The target is a minor tail protein from Caudoviricetes.

Target sequence: MSDTRKLGTIVTETPVTIEDVNSSRLELKVGGKIIAVAEKDTWRDDGNWTVSPTAITYVNGFIVVSESEAEDALEDLGLLYMSLKRGEL

Starting nanobody, numbered sequentially along the chain: QVQLVESGGGLVQAGGSLRLSCAASGFTFSRNMMAWYRQAPGKQRELVAAIGPYIGTYYADFVKGRFTISRGNAKNTVYLQMNSLSVEDTAVYYCATATYTSSGGVVYYWGQGTQVTVSS

The two are predicted to dock like this:
């Protein structure tokens, strides 16, 4: 039997997904619940995206300058959310 | 392979300060959220602080402005400056990161930890 006092590696089974709802909206979901959204700014049509945590009350919304950055920001928020739900690491 | 090595723990009197360091390797440090957790005997491991490329910094409520997380991307190192320590801060402190699996799960990594002991 290998040493099972390892590593501090834990894998969750609850999926964290980013859904491309349409050309102006991405949704970060955990277990089917929307945790944050990213929406393309239509105010000036400047290509910016507003990232809005909806179930992450300790992080304010913010603006990024591309869809790619919006996806990266949602991934970052997903990891923070899961880290707090898994505070028992 | 991900490796995280904490250092800087020790014995300190209440009211004192410590600076923890975590050397990271095996992943793209600047693109990943980094965090500090702590665990006192008989208690659950709890998030202390996190820093990410987009979220900025996060601190648990019990920190109350006493701790500062920072990162040196050129050195692949994350820090926790701890000031105004009290006996309730006695714990093993763990540096951590997390990544997504291909199936959308999350894998958490942390090191062996560094002991912080605050004497009254």
């Amino acid at each position: 039997m290998s040493d099972t006092r390892k590593l501090g590696t834990i894998v969750t089974e609850t999926p964290v997904t980013i859904e491309d709802v349409n050309s102006s909206r991405l949704e970060l979901k955990v277990g089917g619940k929307i945790i944050a959204v990213a929406e393309k700014d239509t105010w000036r049509d400047d290509g910016n995206w507003t990232v809005s945590p909806t179930a992450i009350t300790y992080v304010n919304g913010f603006i990024v300058v591309s869809e790619s950055e919006a996806e990266d920001a949602l991934e970052d928020l997903g990891l923070l959310y899961m880290s707090l739900k898994r505070g028992e690491l | 392979q991900v490796q995280l090595v904490e250092s800087g723990g020790g014995l300190v009197q209440a009211g004192g300060s410590l600076r923890l360091s975590c050397a990271a390797s095996g992943f793209t440090f600047s693109r990943n959220m980094m965090a500090w957790y702590r665990q006192a005997p008989g208690k659950q491991r709890e998030l202390v602080a996190a820093i990410g490329p987009y979220i900025g910094t996060y601190y648990a409520d019990f920190v109350k402005g006493r701790f500062t997380i920072s990162r040196g991307n050129a050195k692949n190192t994350v820090y926790l400056q701890m000031n105004s320590l009290s006996v309730e801060d006695t714990a093993v402190y763990y540096c951590a990161t997390a990544t997504y699996t291909s199936s959308g799960g999350v894998v958490y990594y942390w090191g062996q930890g560094t002991q912080v002991t605050v004497s009254s």

All structures and outcomes described here come from computational prediction, and none has been measured in an experiment.

## Step 1: Y108L

In CDR3 of the starting design, Tyr108 pairs its backbone with target Ile10, hydrogen-bonds to the Met82 backbone, and also contacts Thr12, Ser83, Arg86 and Leu89. Y108L comes out level in the prediction and is not kept. Leucine only grazes target Gly8, Thr9 and Ser83. New contacts from binder Ala98 to target Leu79 and binder Val106 to target Thr12 may offset the loss.

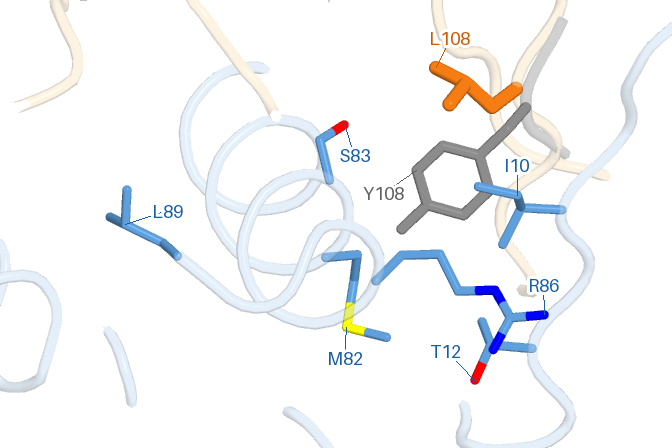
Y108L, with the old side chain in gray, the new one in orange, and target residues including Ile10, Met82 and Ser83 in blue. Here and below, any dashes link polar atoms that lie close in one sampled model; the discussion ignores those that don't recur across predictions.

## Step 2: Y109R

The neighbouring CDR3 residue, Tyr109, makes only glancing contact with target Gly8 and Thr9. With Y109R the prediction is essentially unchanged, and the working design keeps tyrosine. Arginine is just as loosely engaged, which suggests that this side chain contributes little.

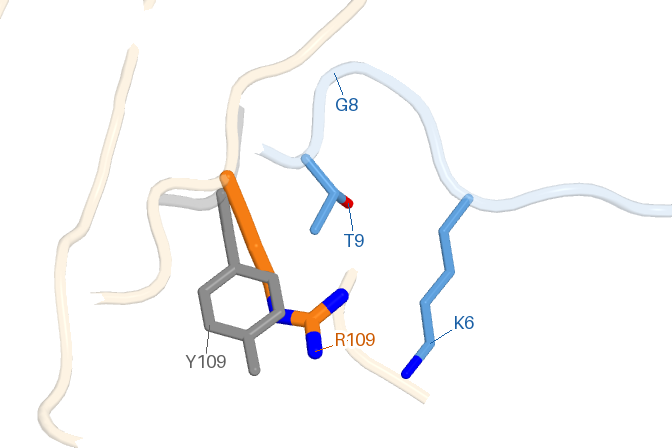
Y109R beside target Lys6, Gly8 and Thr9.

## Step 3: Y100N and Y108S

Two CDR3 tyrosines become small polar residues. Tyr100 lies against target Val16, Glu75, Gly78 and Leu79 and hydrogen-bonds to the backbones of Glu75 and Leu79, while Tyr108 bridges the target's Ile10 strand and Met82 helix. The pair comes out behind and is dropped. Neither new residue can be placed reliably. Lost aromatic packing is a plausible cause, although the two effects cannot be separated.

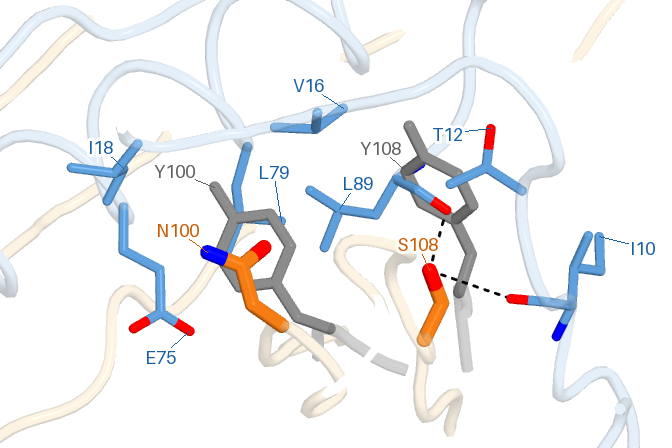
Y100N and Y108S, with target residues including Ile10, Val16, Glu75 and Leu79.

## Step 4: Y54F

Y54F removes the hydroxyl from a CDR2 tyrosine that contacts target Phe62, Val64, Asp72, Ala73 and Asp76. The variant finishes level with the working design and is set aside. Phenylalanine rests on target Glu69, Asp72 and Ala73 and retains the hydrogen bond from its backbone to Asp76, so the hydroxyl appears dispensable.

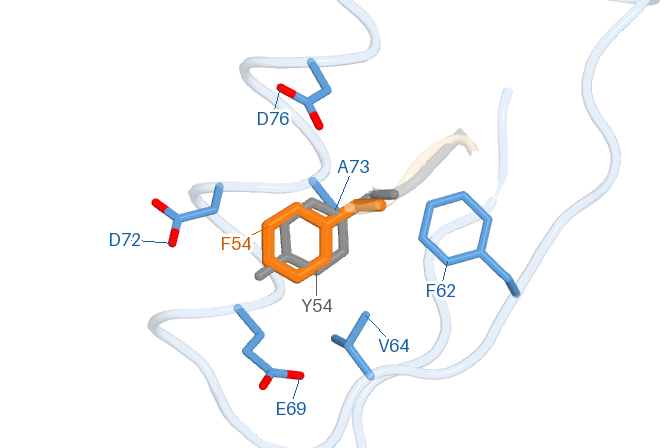
Y54F among target Phe62, Val64, Glu69, Asp72, Ala73 and Asp76.

## Step 5: Y108F

The same chemical change is made at binder Tyr108, which sits between target Ile10 and the helix end at Met82 and Ser83. Y108F comes out ahead in the prediction and enters the working design. Phenylalanine loses the hydrogen bond to target Met82, but keeps the backbone pairing with Ile10 and contacts Ile10, Met82, Ser83 and Arg86. Framework Tyr37 also gains packing against target Ser83. Since leucine brings no gain, this partly nonpolar site may prefer a flat ring with no hydroxyl to bury.

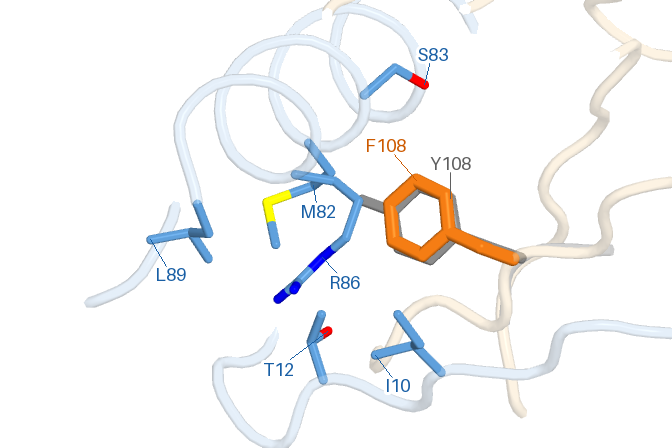
Y108F with target Ile10, Thr12, Met82, Ser83, Arg86 and Leu89.

## Step 6: Y100E

Y100E puts an acidic side chain where the CDR3 ring spans target Val16 and the helix from Glu75 to Leu79. It falls behind the working design, so Tyr100 stays. The glutamate has no well-defined position in the model. It probably cannot replace the ring's broad packing surface, and its charge may be unwelcome near target Glu75.

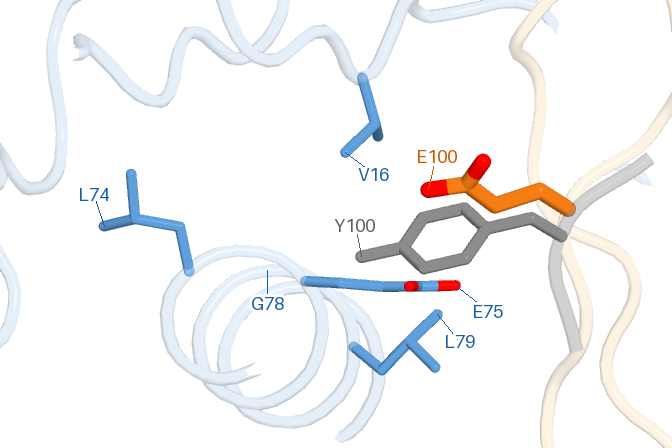
Y100E near target Val16, Leu74, Glu75, Gly78 and Leu79.

## Step 7: M33L and V107L

Both mutations are conservative, affecting Met33 in CDR1, which touches target Leu79 and Leu80, and Val107 in CDR3, which touches target Val11. Together they come out even, and neither is carried forward. Leu33 reaches the same two leucines, while Leu107 shifts to target Thr9. The exchange seems to leave the overall packing much as it was.

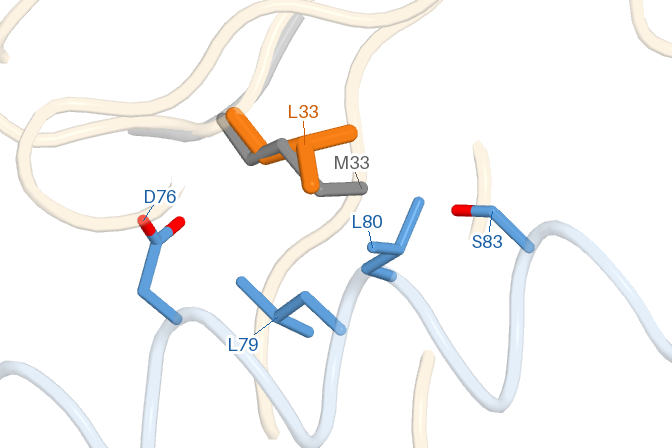
M33L facing target Asp76, Leu79, Leu80 and Ser83.

## Step 8: G52K and Y100F

Gly52 in CDR2, scarcely in contact with target Asp76, becomes lysine. At the same time, binder Tyr100, which hydrogen-bonds to the target helix backbone, loses its hydroxyl. The prediction puts this variant far behind, and it is discarded. Both new residues are left without a dependable placement. A charge forced against the helix's leucines could be responsible, as could lost hydrogen bonding at position 100, but neither mutation is tested alone.

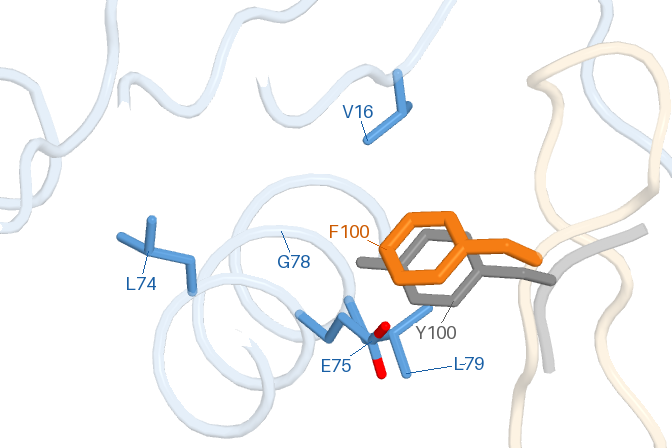
Y100F with target Val16, Leu74, Glu75, Gly78 and Leu79.

## Step 9: M33N

M33N replaces the CDR1 methionine resting on target Leu79 and Leu80 with a shorter, polar residue. The result is a tie, and the working design retains methionine. Asparagine trades the packing for a hydrogen bond to the backbone of target Asp76. Binder Arg31 gains a salt bridge to that aspartate, while binder Pro53 loses its contact with it and Tyr54 its hydrogen bond. These changes may roughly cancel.

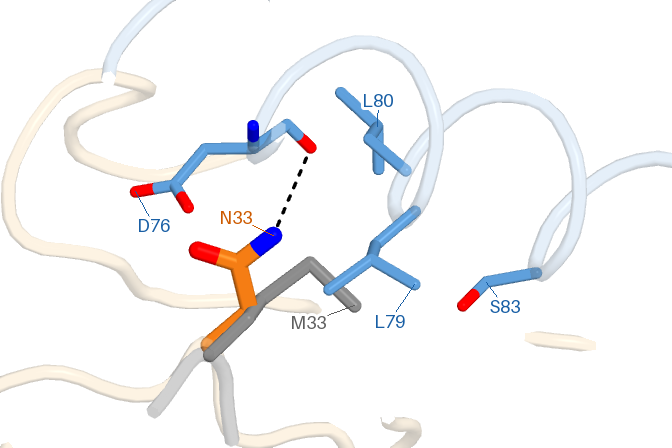
M33N alongside target Asp76, Leu79, Leu80 and Ser83.

## Step 10: Y100T

A small, branched threonine takes the place of binder Tyr100 against target Val16, Glu75, Gly78 and Leu79. Y100T comes out behind in the prediction and is not adopted. Threonine hydrogen-bonds to target Glu75 but reproduces none of the ring's packing. Taken with Y100E, this suggests that a polar group alone cannot stand in for tyrosine here.

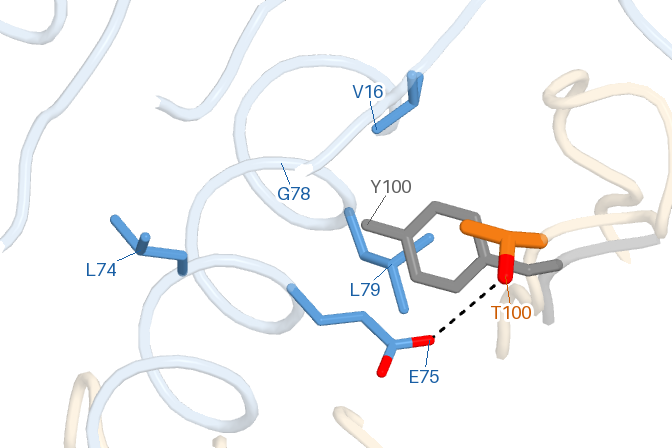
Y100T near target Val16, Leu74, Glu75, Gly78 and Leu79.

## Step 11: V107I and F108N

These mutations alter the stretch of CDR3 that runs along the target strand. Val107 touches target Val11, while Phe108 pairs with Ile10 and lies against Met82, Ser83 and Arg86. The double mutant ends up behind the working design and is rejected. Ile107 contacts target Gly8, Thr9 and Ile10, and the backbone pairing slips, joining Asn108 to target Thr9 and Val106 to target Val11. Losing the ring may free the strand to shift, though the isoleucine could also contribute.

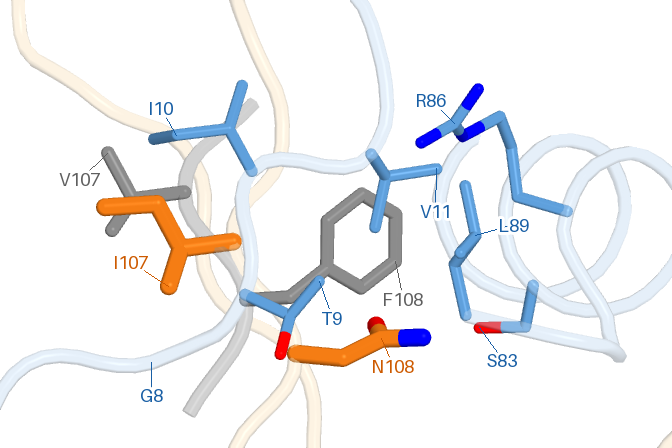
V107I and F108N with target Gly8 to Val11, Ser83, Arg86 and Leu89.

## Step 12: V107T

V107T preserves the branched shape of the binder valine on target Val11 but introduces a hydroxyl. The prediction places it level, and valine remains. Threonine makes the same contact, so shape may matter more here than a strictly nonpolar surface.

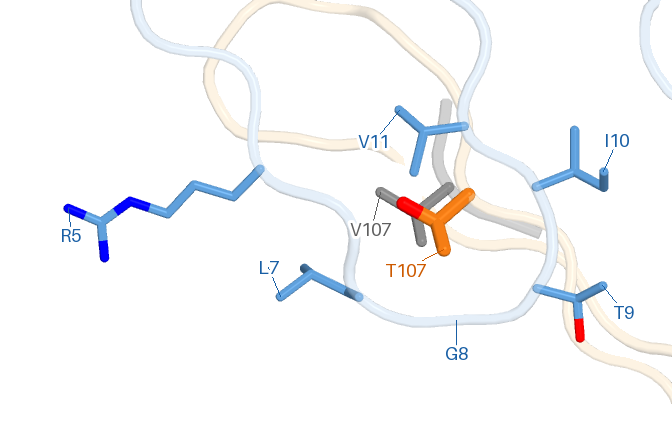
V107T beside target residues including Thr9, Ile10 and Val11.

## Step 13: G52F

G52F adds a large ring in CDR2, where glycine only brushes target Asp76. This variant comes out ahead and becomes the working design. Phe52 lies across target Asp76, Leu79 and Leu80, and binder Ile55 gains a contact with target Ala73. Binder Met33 and Pro53 give up their contacts with Leu80 and Asp76, respectively. The ring probably fills space left by glycine, covering a nonpolar part of the helix that would be less suited to the lysine of step 8.

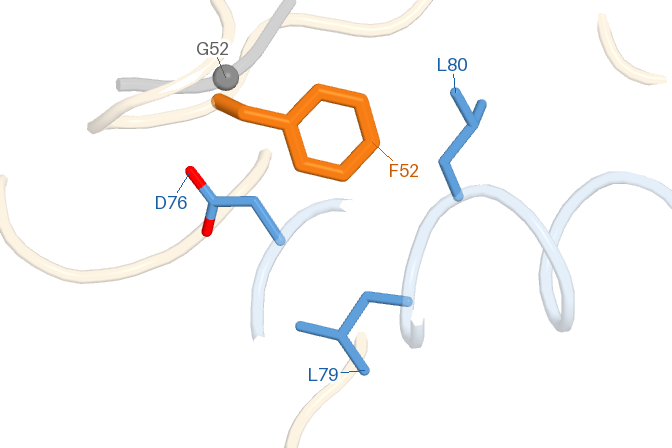
G52F against target Asp76, Leu79 and Leu80.

## Step 14: Y54I and S102P

Binder Tyr54 now contacts and hydrogen-bonds to target Asp72 and Asp76, whereas Ser102 in CDR3 has no consistent target partner. Changing them to isoleucine and proline leaves the prediction about even, and the pair is not kept. Ile54 touches target Asp72, Ala73 and Asp76 and preserves its backbone bond to Asp76, while Pro102 remains unengaged. Position 54 appears not to require a ring.

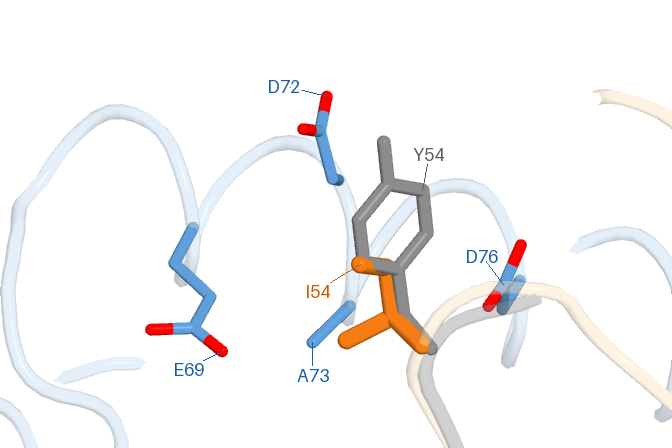
Y54I with target Glu69, Asp72, Ala73 and Asp76.

## Step 15: Y54I and G105Q

Y54I again replaces the tyrosine on target Asp72 and Asp76, this time with G105Q, at a CDR3 glycine that just reaches target Thr12 and Thr14. The combination comes out ahead in the prediction, and both mutations are carried forward. Gln105 lies against target Val11 and hydrogen-bonds to the Thr12 backbone. Ile54 contacts target Glu69, Asp72 and Ala73, and binder Tyr37 and Phe108 gain contacts with target Leu89. Because Y54I gives no advantage in step 14, the glutamine's added hold on the strand is the likelier explanation, although it is never tested alone.

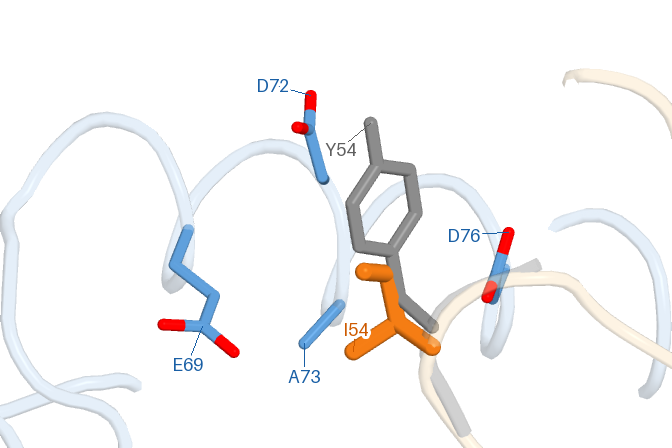
Y54I facing target Glu69, Asp72, Ala73 and Asp76.

## Step 16: V107F

V107F enlarges the CDR3 valine that sits on target Val11. The variant comes out behind, leaving the working design unchanged. Phe107 reaches both Thr9 and Val11 of the target, and binder Phe108 and Trp110 gain contacts with target Arg86. However, binder Tyr37 and Phe108 lose target Leu89, and Trp110 loses target Ile10. The extra bulk may disturb more useful nonpolar packing nearby.

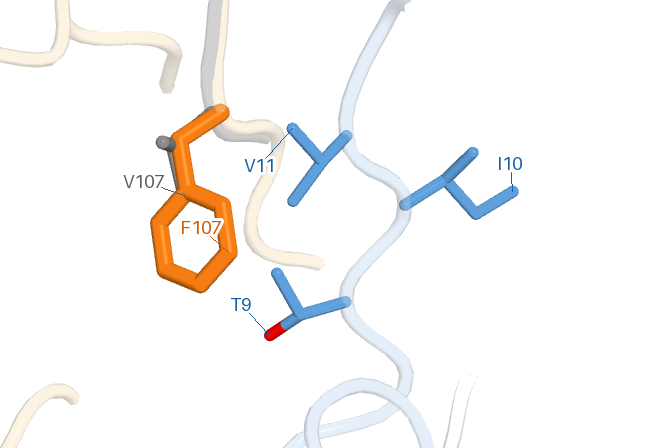
V107F next to target Thr9, Ile10 and Val11.

## The resulting design and the target's preferences

The best design of the series is that of step 15. It carries G52F, Y54I, G105Q and Y108F, and comes out far ahead of the start, with a confidently predicted interface.

Final sequence: QVQLVESGGGLVQAGGSLRLSCAASGFTFSRNMMAWYRQAPGKQRELVAAIFPIIGTYYADFVKGRFTISRGNAKNTVYLQMNSLSVEDTAVYYCATATYTSSGQVVFYWGQGTQVTVSS

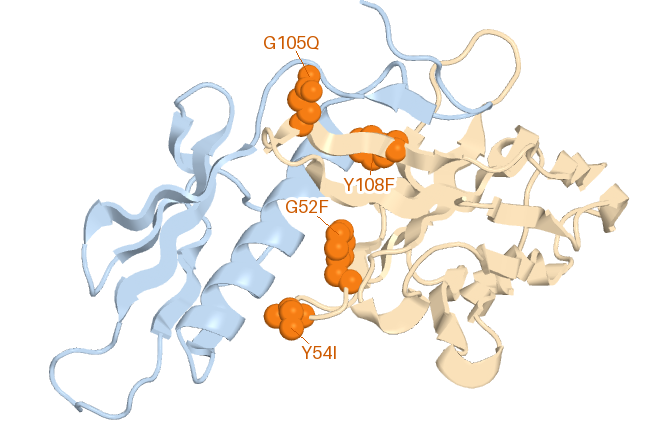
The whole final complex, with the target in pale blue, the binder in pale orange and the side chains that differ from the start as orange spheres.

The predictions favor a binder that pairs with the target's strand while covering the adjacent helix. Binder Gly104, Val106, Phe108 and Trp110 form backbone hydrogen bonds with target Val16, Thr12, Ile10 and Gly8, respectively. Along this binder segment, the favored side chains are phenylalanine at 108, a compact valine or threonine at 107, and probably glutamine at 105.

Against the helix, the predictions favor tyrosine at binder position 100, which combines packing with hydrogen bonding, and phenylalanine at 52 over target Leu79 and Leu80. Binder Ile55, Tyr58, Leu47 and Tyr37 extend this surface but are not varied. Binder positions 33, 54, 102 and 109 tolerate the substitutions tried.

The changes to avoid in the binder are small polar or acidic residues at 100 and a bulky ring at 107. Small polar residues at 108, and Lys52 together with Phe100, are also disfavored in the predictions, though the evidence for these comes only from double mutants.